A nanobody against a KTSC domain-containing protein

The surface this nanobody covers is a short helix, with a neighbouring loop and strands, on a KTSC domain-containing protein from Phyllobacteriaceae. All structures and binding effects described here are computed predictions, not laboratory measurements.

The target sequence is MKRLALSLTILLVAAPAGAVQTYDIGNMTCSQVQSILKRDGVAQLRYNSKSNPSLPIYNRYVSGSTFCSSRSIANLATVPTRDNPSCRVKICKRFGDR

The starting binder is QVQLVESGGGLVQPGGSLRLSCAASGIISDDAFVGWYRQAPGKQRELVARSLSESLKTYADSVKGRFTISRDNDKSTVYLQMNSLKPEDTAVYYCNIFIVNSDTDDEIDSWGQGTQVTVSS

Computed backbone of the complex, before any changes:
């Protein structure tokens, strides 16, 4: 229903540039996580390991390669979210000379 | 596709208060970012406040302690309570709703047309 191919109308989006924020995603939906990354460009996400629930994992994720250093590109990755154990996100991976 | 209409702006004296409202034409997803931005003449648009949830709200340093963002998804409305207004708060204020649909990867990035806030004696 909310079909949307909506327009970027009159207002140009100027996403705020700030320090990389850390988000505990254990109780977030995949849509929330993806929205954070798309809006902010980069975020550190905290979640607990499936095999060891007392072990926090912290990784930096991005919306696209423009948020990676040179010689790195954004590769697909997954993070566990409340509604999707394999929420699709991106992480910088060195695209080395190898 | 979701239309947003801001209201509640106006002329107010320094130290005064205003409450901005942003009415959405449809349901605001519980997962959506909601936010308020402002743009003064000759300046870049800046984030004023945004909320992903009740526990995850961000404010510009210049408005912390004076402004409060909230939403009432049952009424499809986003609010900005502005207290202790200063002349430097004079700007056009824009409401924004943003969400990525994780199933389709489609984005909704909706903006209102803005409401003027003027703080002057």
């Amino acid at each position: 229903m909310k079909r949307l191919a909506l327009s970027l109308t009159i207002l140009l989006v100027a996403a705020p540039a700030g320090a990389v924020q850390t988000y505990d995603i254990g109780n977030m939906t995949c849509s929330q996580v993806q929205s954070i990354l798309k809006r902010d460009g980069v975020a550190q996400l905290r979640y607990n390991s499936k095999s060891n629930p007392s072990l926090p994992i912290y990784n930096r994720y991005v919306s696209g390669s423009t948020f990676c250093s040179s010689r790195s590109i954004a590769n697909l990755a997954t993070v566990p979210t409340r509604d999707n154990p394999s929420c699709r996100v991106k992480i910088c991976k060195r695209f080395g000379d190898r | 596709q979701v239309q947003l209409v801001e209201s509640g702006g106006g002329l107010v004296q320094p130290g005064g208060s205003l409450r901005l409202s942003c009415a959405a034409s449809g349901i605001i997803s519980d997962d959506a970012f909601v936010g308020w931005y402002r743009q003064a003449p000759g300046k870049q648009r800046e984030l004023v406040a945004r909320s992903l949830s009740e526990s995850l709200k961000t404010y510009a340093d210049s408005v912390k302690g004076r402004f409060t963002i909230s939403r009432d998804n049952d009424k499809s409305t986003v609010y900005l309570q502005m207290n202790s207004l200063k002349p430097e708060d004079t700007a056009v204020y824009y409401c924004n709703i943003f969400i990525v649909n994780s199933d389709t990867d489609d984005e909704i990035d909706s903006w209102g047309q803005g409401t003027q806030v003027t703080v002057s004696s």

Numbering is sequential along each chain and follows no antibody scheme. The target helix presents side chains from Cys30 to Asp40, and each candidate modifies the running best, initially the starting binder.

Asn96Trp/Asp109Glu: keep or toss?

Result: Toss; predicted binding worsens. In the binder's CDR3, Asn96 hydrogen-bonds to target Arg39, and Asp109 forms a salt bridge with it. The candidate cannot be placed reliably on the target. Disturbing the arginine's polar partners is a plausible cause, though either mutation could be responsible.

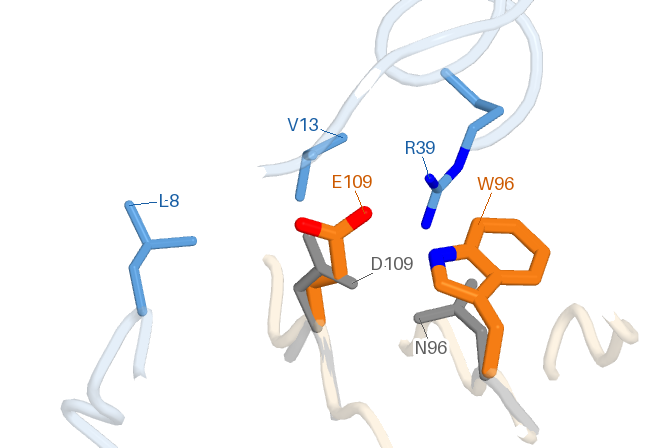
Asn96Trp/Asp109Glu overlaid on the earlier pose, with old side chains gray, new ones orange, and target Leu8, Val13 and Arg39 blue. The close-ups each come from a single predicted structure, whose polar contacts are dashed; some don't hold up in repeat predictions, and the text doesn't count them.

If the binder carried Asp30Ser, would its binding get stronger?

Result: Yes, it is predicted to, and this becomes the running best. Aspartate and serine at this CDR1 position both only graze target Gln32. A negative charge disappears, but the contacts do not explain the gain.

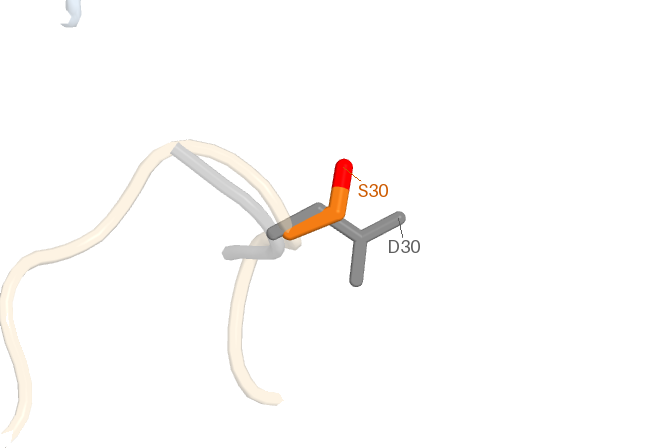
Asp30Ser, with no target residue near enough to draw.

Is Asn96Leu likely to strengthen binding?

Result: No, predicted binding is far weaker, and no dependable pose emerges. Leucine is close to asparagine in size, but its side chain cannot hydrogen-bond to target Arg39. This suggests that the position needs polarity as well as fit.

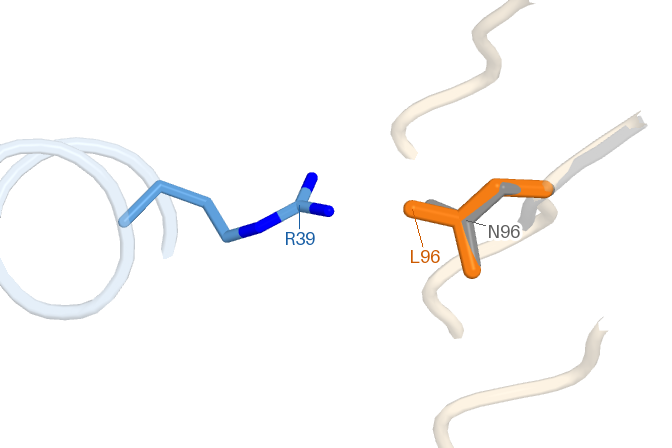
Asn96Leu on the earlier pose, beside target Arg39.

In the model, does Phe33Asn/Asn101Gln tighten or loosen the complex?

Result: It greatly loosens the modelled complex, leaving its geometry uncertain. Binder Phe33 in CDR1 rests against target Ser35 and Ile36, while Asn101 in CDR3 merely brushes target Ser31 and Gln34. A polar amide probably covers the isoleucine poorly, although the glutamine may also contribute.

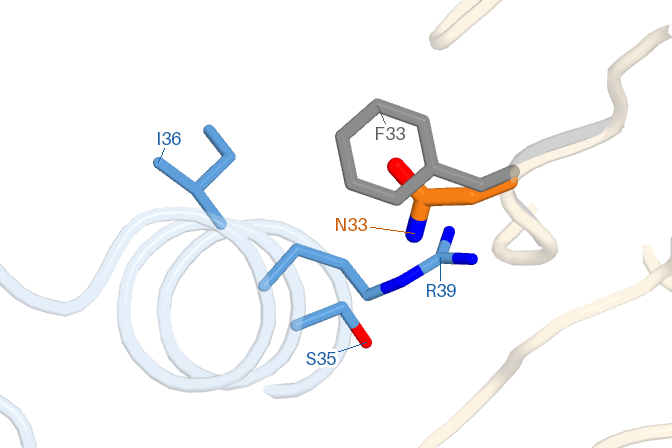
Phe33Asn on the earlier pose, with target Ser35, Ile36 and Arg39.

Is Arg50Ser harmful or helpful?

Result: Very harmful, by prediction. In CDR2, Arg50 hydrogen-bonds to target Tyr23 and pairs with the negative charge of target Asp40. Short, neutral serine presumably cannot replace these interactions, and the candidate finds no convincing placement.

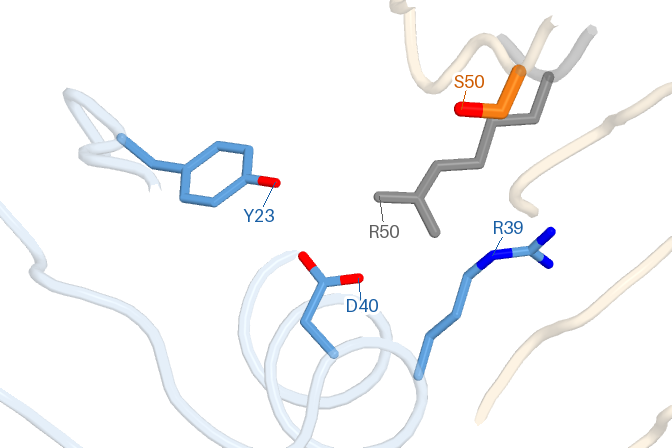
Arg50Ser with target Tyr23, Arg39 and Asp40.

Should we keep or toss Phe98Gln?

Result: Toss; computed binding worsens sharply. The CDR3 ring lies against target Ser35, Lys38 and Arg39, whereas the glutamine version has no trustworthy pose. Lysine and arginine have long hydrocarbon stems, which may suit a flat ring better than a flexible amide.

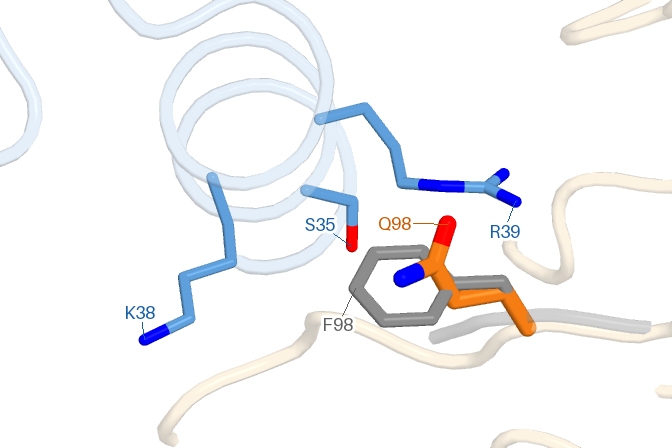
Phe98Gln on the earlier pose, with target Ser35, Lys38 and Arg39.

Would the binder hold more strongly with Leu56Ala/Ser102Gln?

Result: No, its predicted hold is much weaker, and its position becomes unclear. Leu56 in CDR2 leans on target Tyr23, and Ser102 in CDR3 fits against target Cys30 and Ser31. Alanine may leave a gap, or glutamine may crowd the start of the helix; this pair cannot tell us which.

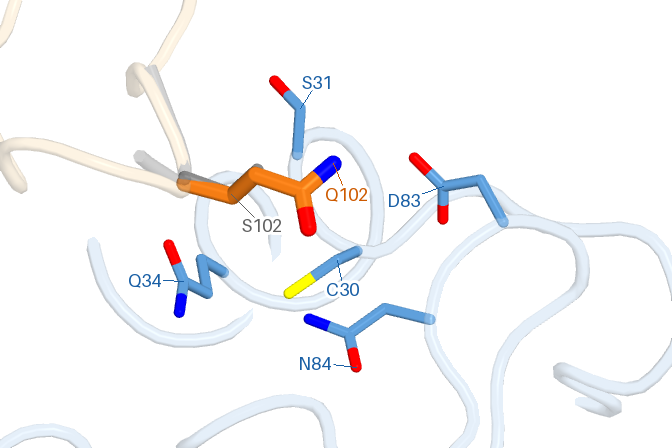
Ser102Gln on the earlier pose, near target Cys30, Ser31 and Gln34.

Is Arg50Asp/Asn101Tyr likely to improve binding?

Result: No, the model expects a large loss and offers no reliable arrangement. Aspartate puts a negative charge where the binder had a salt bridge to target Asp40. Losing the arginine already proved costly with serine, but a bulky tyrosine near target Ser31 and Gln34 could add to the damage.

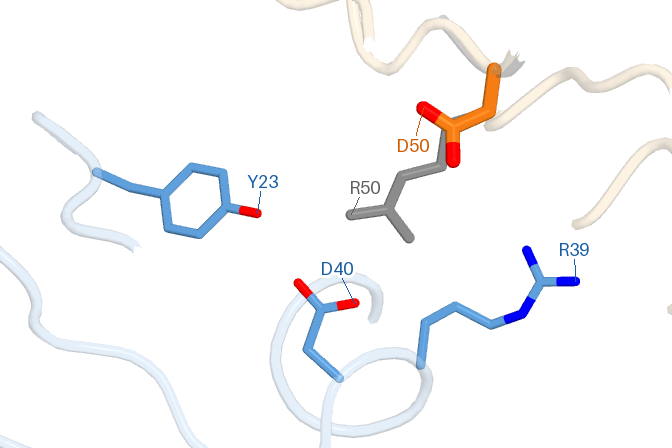
Arg50Asp on the earlier pose, with target Tyr23, Arg39 and Asp40.

Does Phe33Leu/Ile99Val tighten or loosen the modelled complex?

Result: It greatly tightens the modelled complex, and both mutations join Asp30Ser in the running best. Binder Leu33 keeps the contact with target Ile36 and exchanges target Ser35 for Arg39. In CDR3, Val99 skims target Ser31 and Ser35, as isoleucine did. A smaller hydrophobic side chain may fit the helix better, but neither mutation is tested alone.

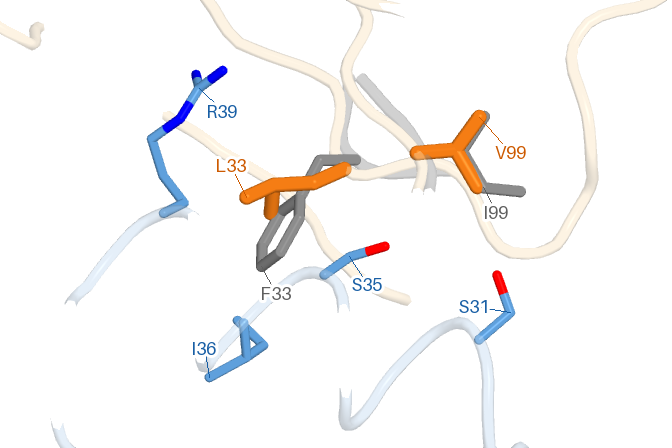
Phe33Leu/Ile99Val with target Ser31, Ser35, Ile36 and Arg39.

Does Phe98Trp harm or help?

Result: It severely harms predicted binding, with no credible docking. Tryptophan remains aromatic but may be too large for the space against target Ser35, Lys38 and Arg39. Taken with the glutamine result, this suggests that both shape and hydrophobicity matter here.

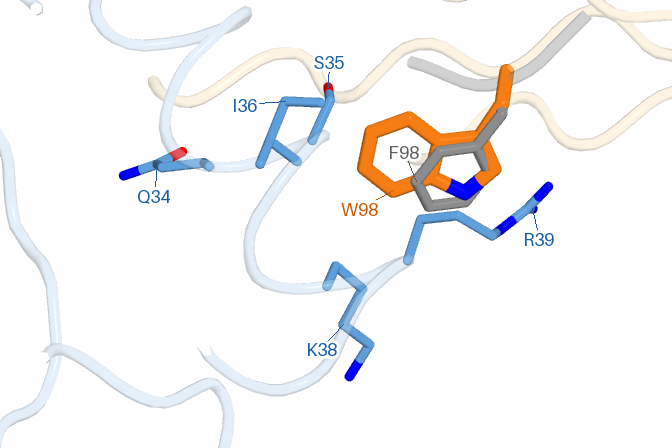
Phe98Trp on the earlier pose, with target Gln34, Ser35, Ile36, Lys38 and Arg39.

Asp103Asn: keep or toss?

Result: Either; predicted binding is about the same, so the running best retains aspartate. Both CDR3 side chains make only glancing contact with target Arg88, and the charge here seems to contribute little.

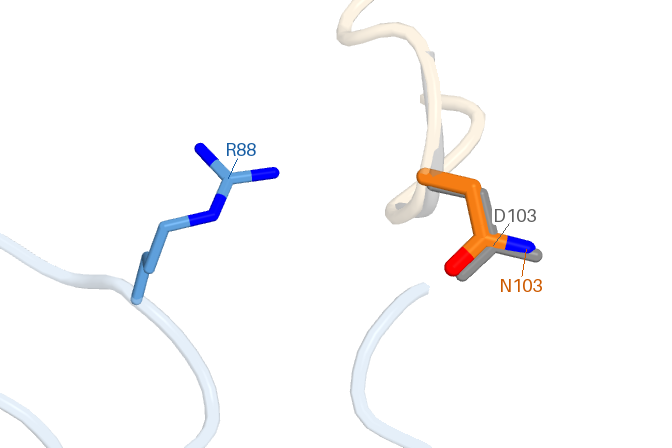
Asp103Asn beside target Arg88.

If the binder carried Leu33Gln/Asp103Glu, would it bind more strongly?

Result: No, computed binding falls steeply, and the pose is unresolved. Binder Leu33 had covered target Ile36 and Arg39, while binder Asp103 scarcely reached target Arg88. As with asparagine earlier, polarity at position 33 is the likelier culprit, though each case includes a second mutation.

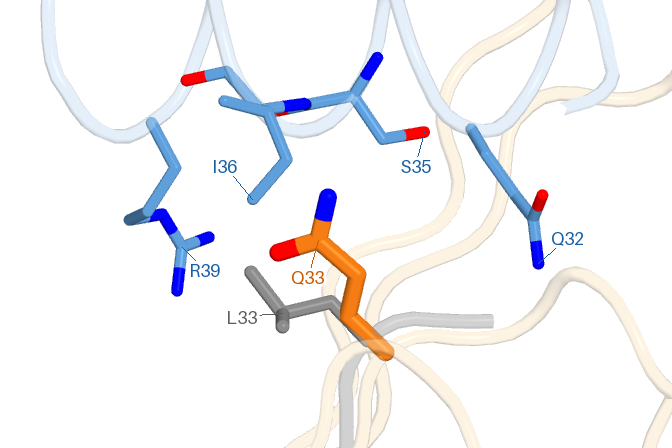
Leu33Gln on the earlier pose, with target Gln32, Ser35, Ile36 and Arg39.

Is Asp31Thr/Leu52Arg likely to strengthen binding?

Result: No, it is predicted to weaken it greatly, without a settled pose. Asp31 in CDR1 hydrogen-bonds to target Thr29 and lies against target Ser31 and Gln32. Leu52 in CDR2 nestles among target Met28, Gln32 and Ile36. Threonine could lose the hydrogen bond, and arginine could force a charge into a largely hydrophobic patch.

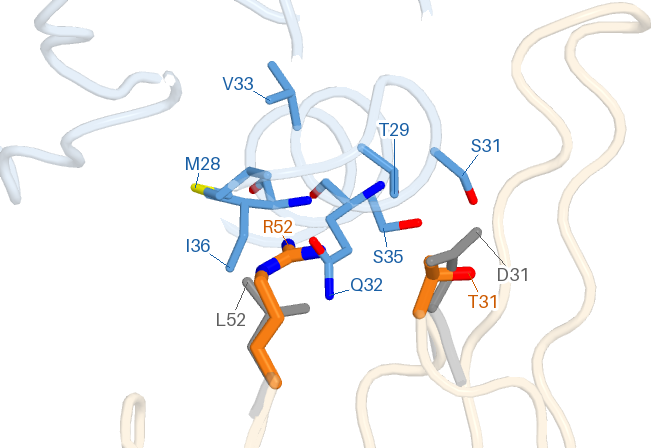
Asp31Thr/Leu52Arg on the earlier pose, near target Met28, Thr29, Ser31, Gln32 and Ile36.

In the model, does Asn101Trp tighten or loosen the complex?

Result: It loosens the predicted complex drastically, and no clear binding mode remains. Binder Asn101 only grazes target Gln34, so lost contacts hardly explain this. Bulk may distort CDR3, which would also fit the poor candidates carrying glutamine or tyrosine here.

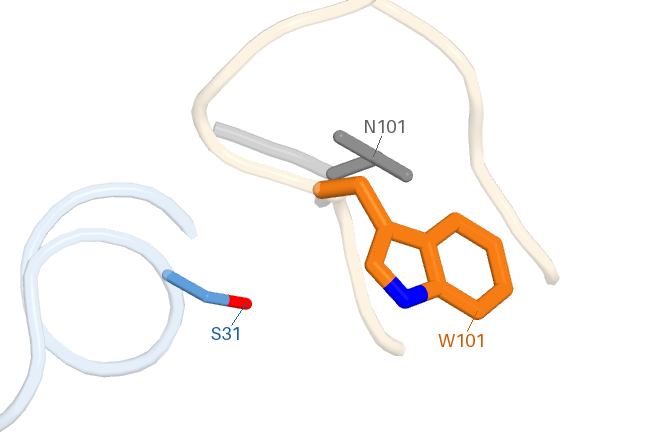
Asn101Trp on the earlier pose, near target Ser31.

Is Leu52Ile harmful or helpful?

Result: Neither, by prediction, and leucine stays. Isoleucine keeps target Ile36, trades target Met28 for Tyr23, and meets target Gln32 through a backbone hydrogen bond. Elsewhere, binder Leu33 gains contact with target Ser35, while binder Arg50 loses its hydrogen bond to target Tyr23. The gains and losses appear to cancel.

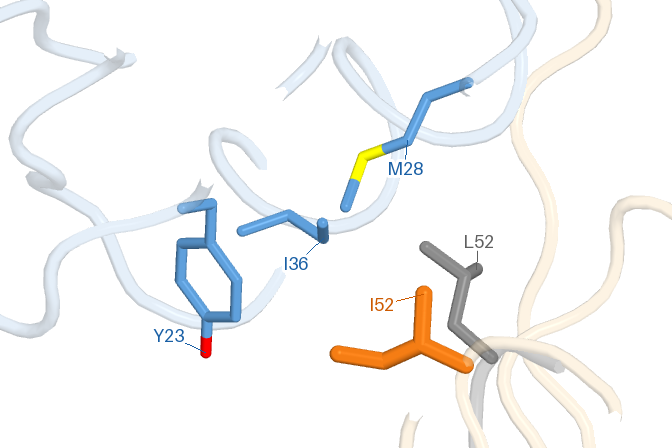
Leu52Ile with target Tyr23, Met28 and Ile36, the old binder overlaid on the new pose.

Do we keep or toss Ser102Val/Glu107Asp?

Result: Toss; modelled binding is far worse. Binder Val102 still meets target Cys30 and Ser31 and adds Gln34, but the backbone hydrogen bond from this position to target Arg88 disappears. Also in CDR3, Asp107 preserves glutamate's packing and salt bridge with target Lys38. The missing bond may explain the loss, although the shorter acid could matter too.

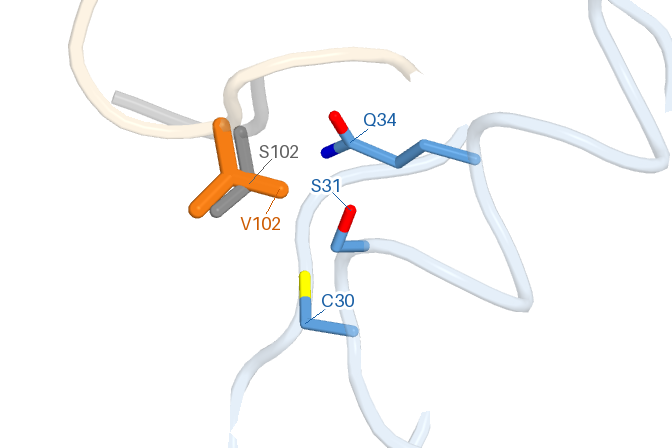
Ser102Val with target Cys30, Ser31 and Gln34, the old binder overlaid on the new pose.

The best design overall carries Asp30Ser/Phe33Leu/Ile99Val. It is predicted to bind far better than the starting binder, with moderate confidence in its interface.

Its sequence is QVQLVESGGGLVQPGGSLRLSCAASGIISSDALVGWYRQAPGKQRELVARSLSESLKTYADSVKGRFTISRDNDKSTVYLQMNSLKPEDTAVYYCNIFVVNSDTDDEIDSWGQGTQVTVSS

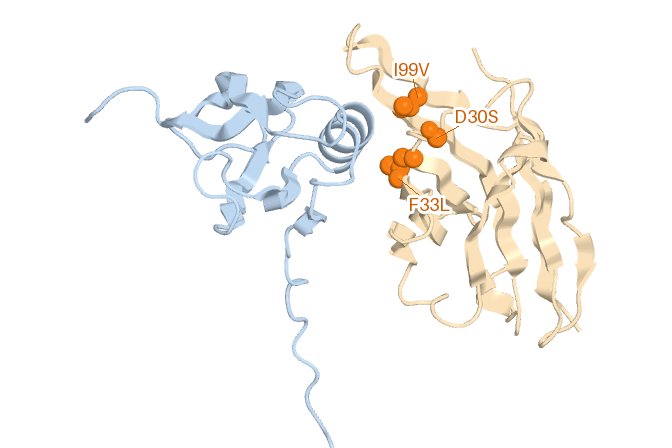
The final complex, target pale blue and binder pale orange, with the Asp30Ser/Phe33Leu/Ile99Val side chains as orange spheres.

What, then, does this target want? The predictions favor hydrophobic side chains of moderate size along its helix: binder Leu33 and Leu52 over target Ile36, with isoleucine tolerated at 52, and binder Phe98 and Val100 against target Ser35 and Lys38. Nearby, binder Leu56 covers target Met28.

Around that core, they favor matched charges and hydrogen bonds. Binder Arg50 engages target Asp40 and Tyr23, while binder Tyr37, Asn96 and Asp109 surround target Arg39. Binder Asp31, Asp105 and Glu107 meet target Thr29, Arg88 and Lys38, respectively. Serine is preferred to aspartate at binder position 30, and the small Ser102 seems worth retaining.

The predictions argue against removing binder Arg50, making position 96 hydrophobic, replacing Phe98 with a polar or larger residue, and adding bulk at 101. More tentatively, since the evidence comes from paired mutations, they also disfavor a polar residue at 33, a positive charge at 52 and a larger side chain at 102.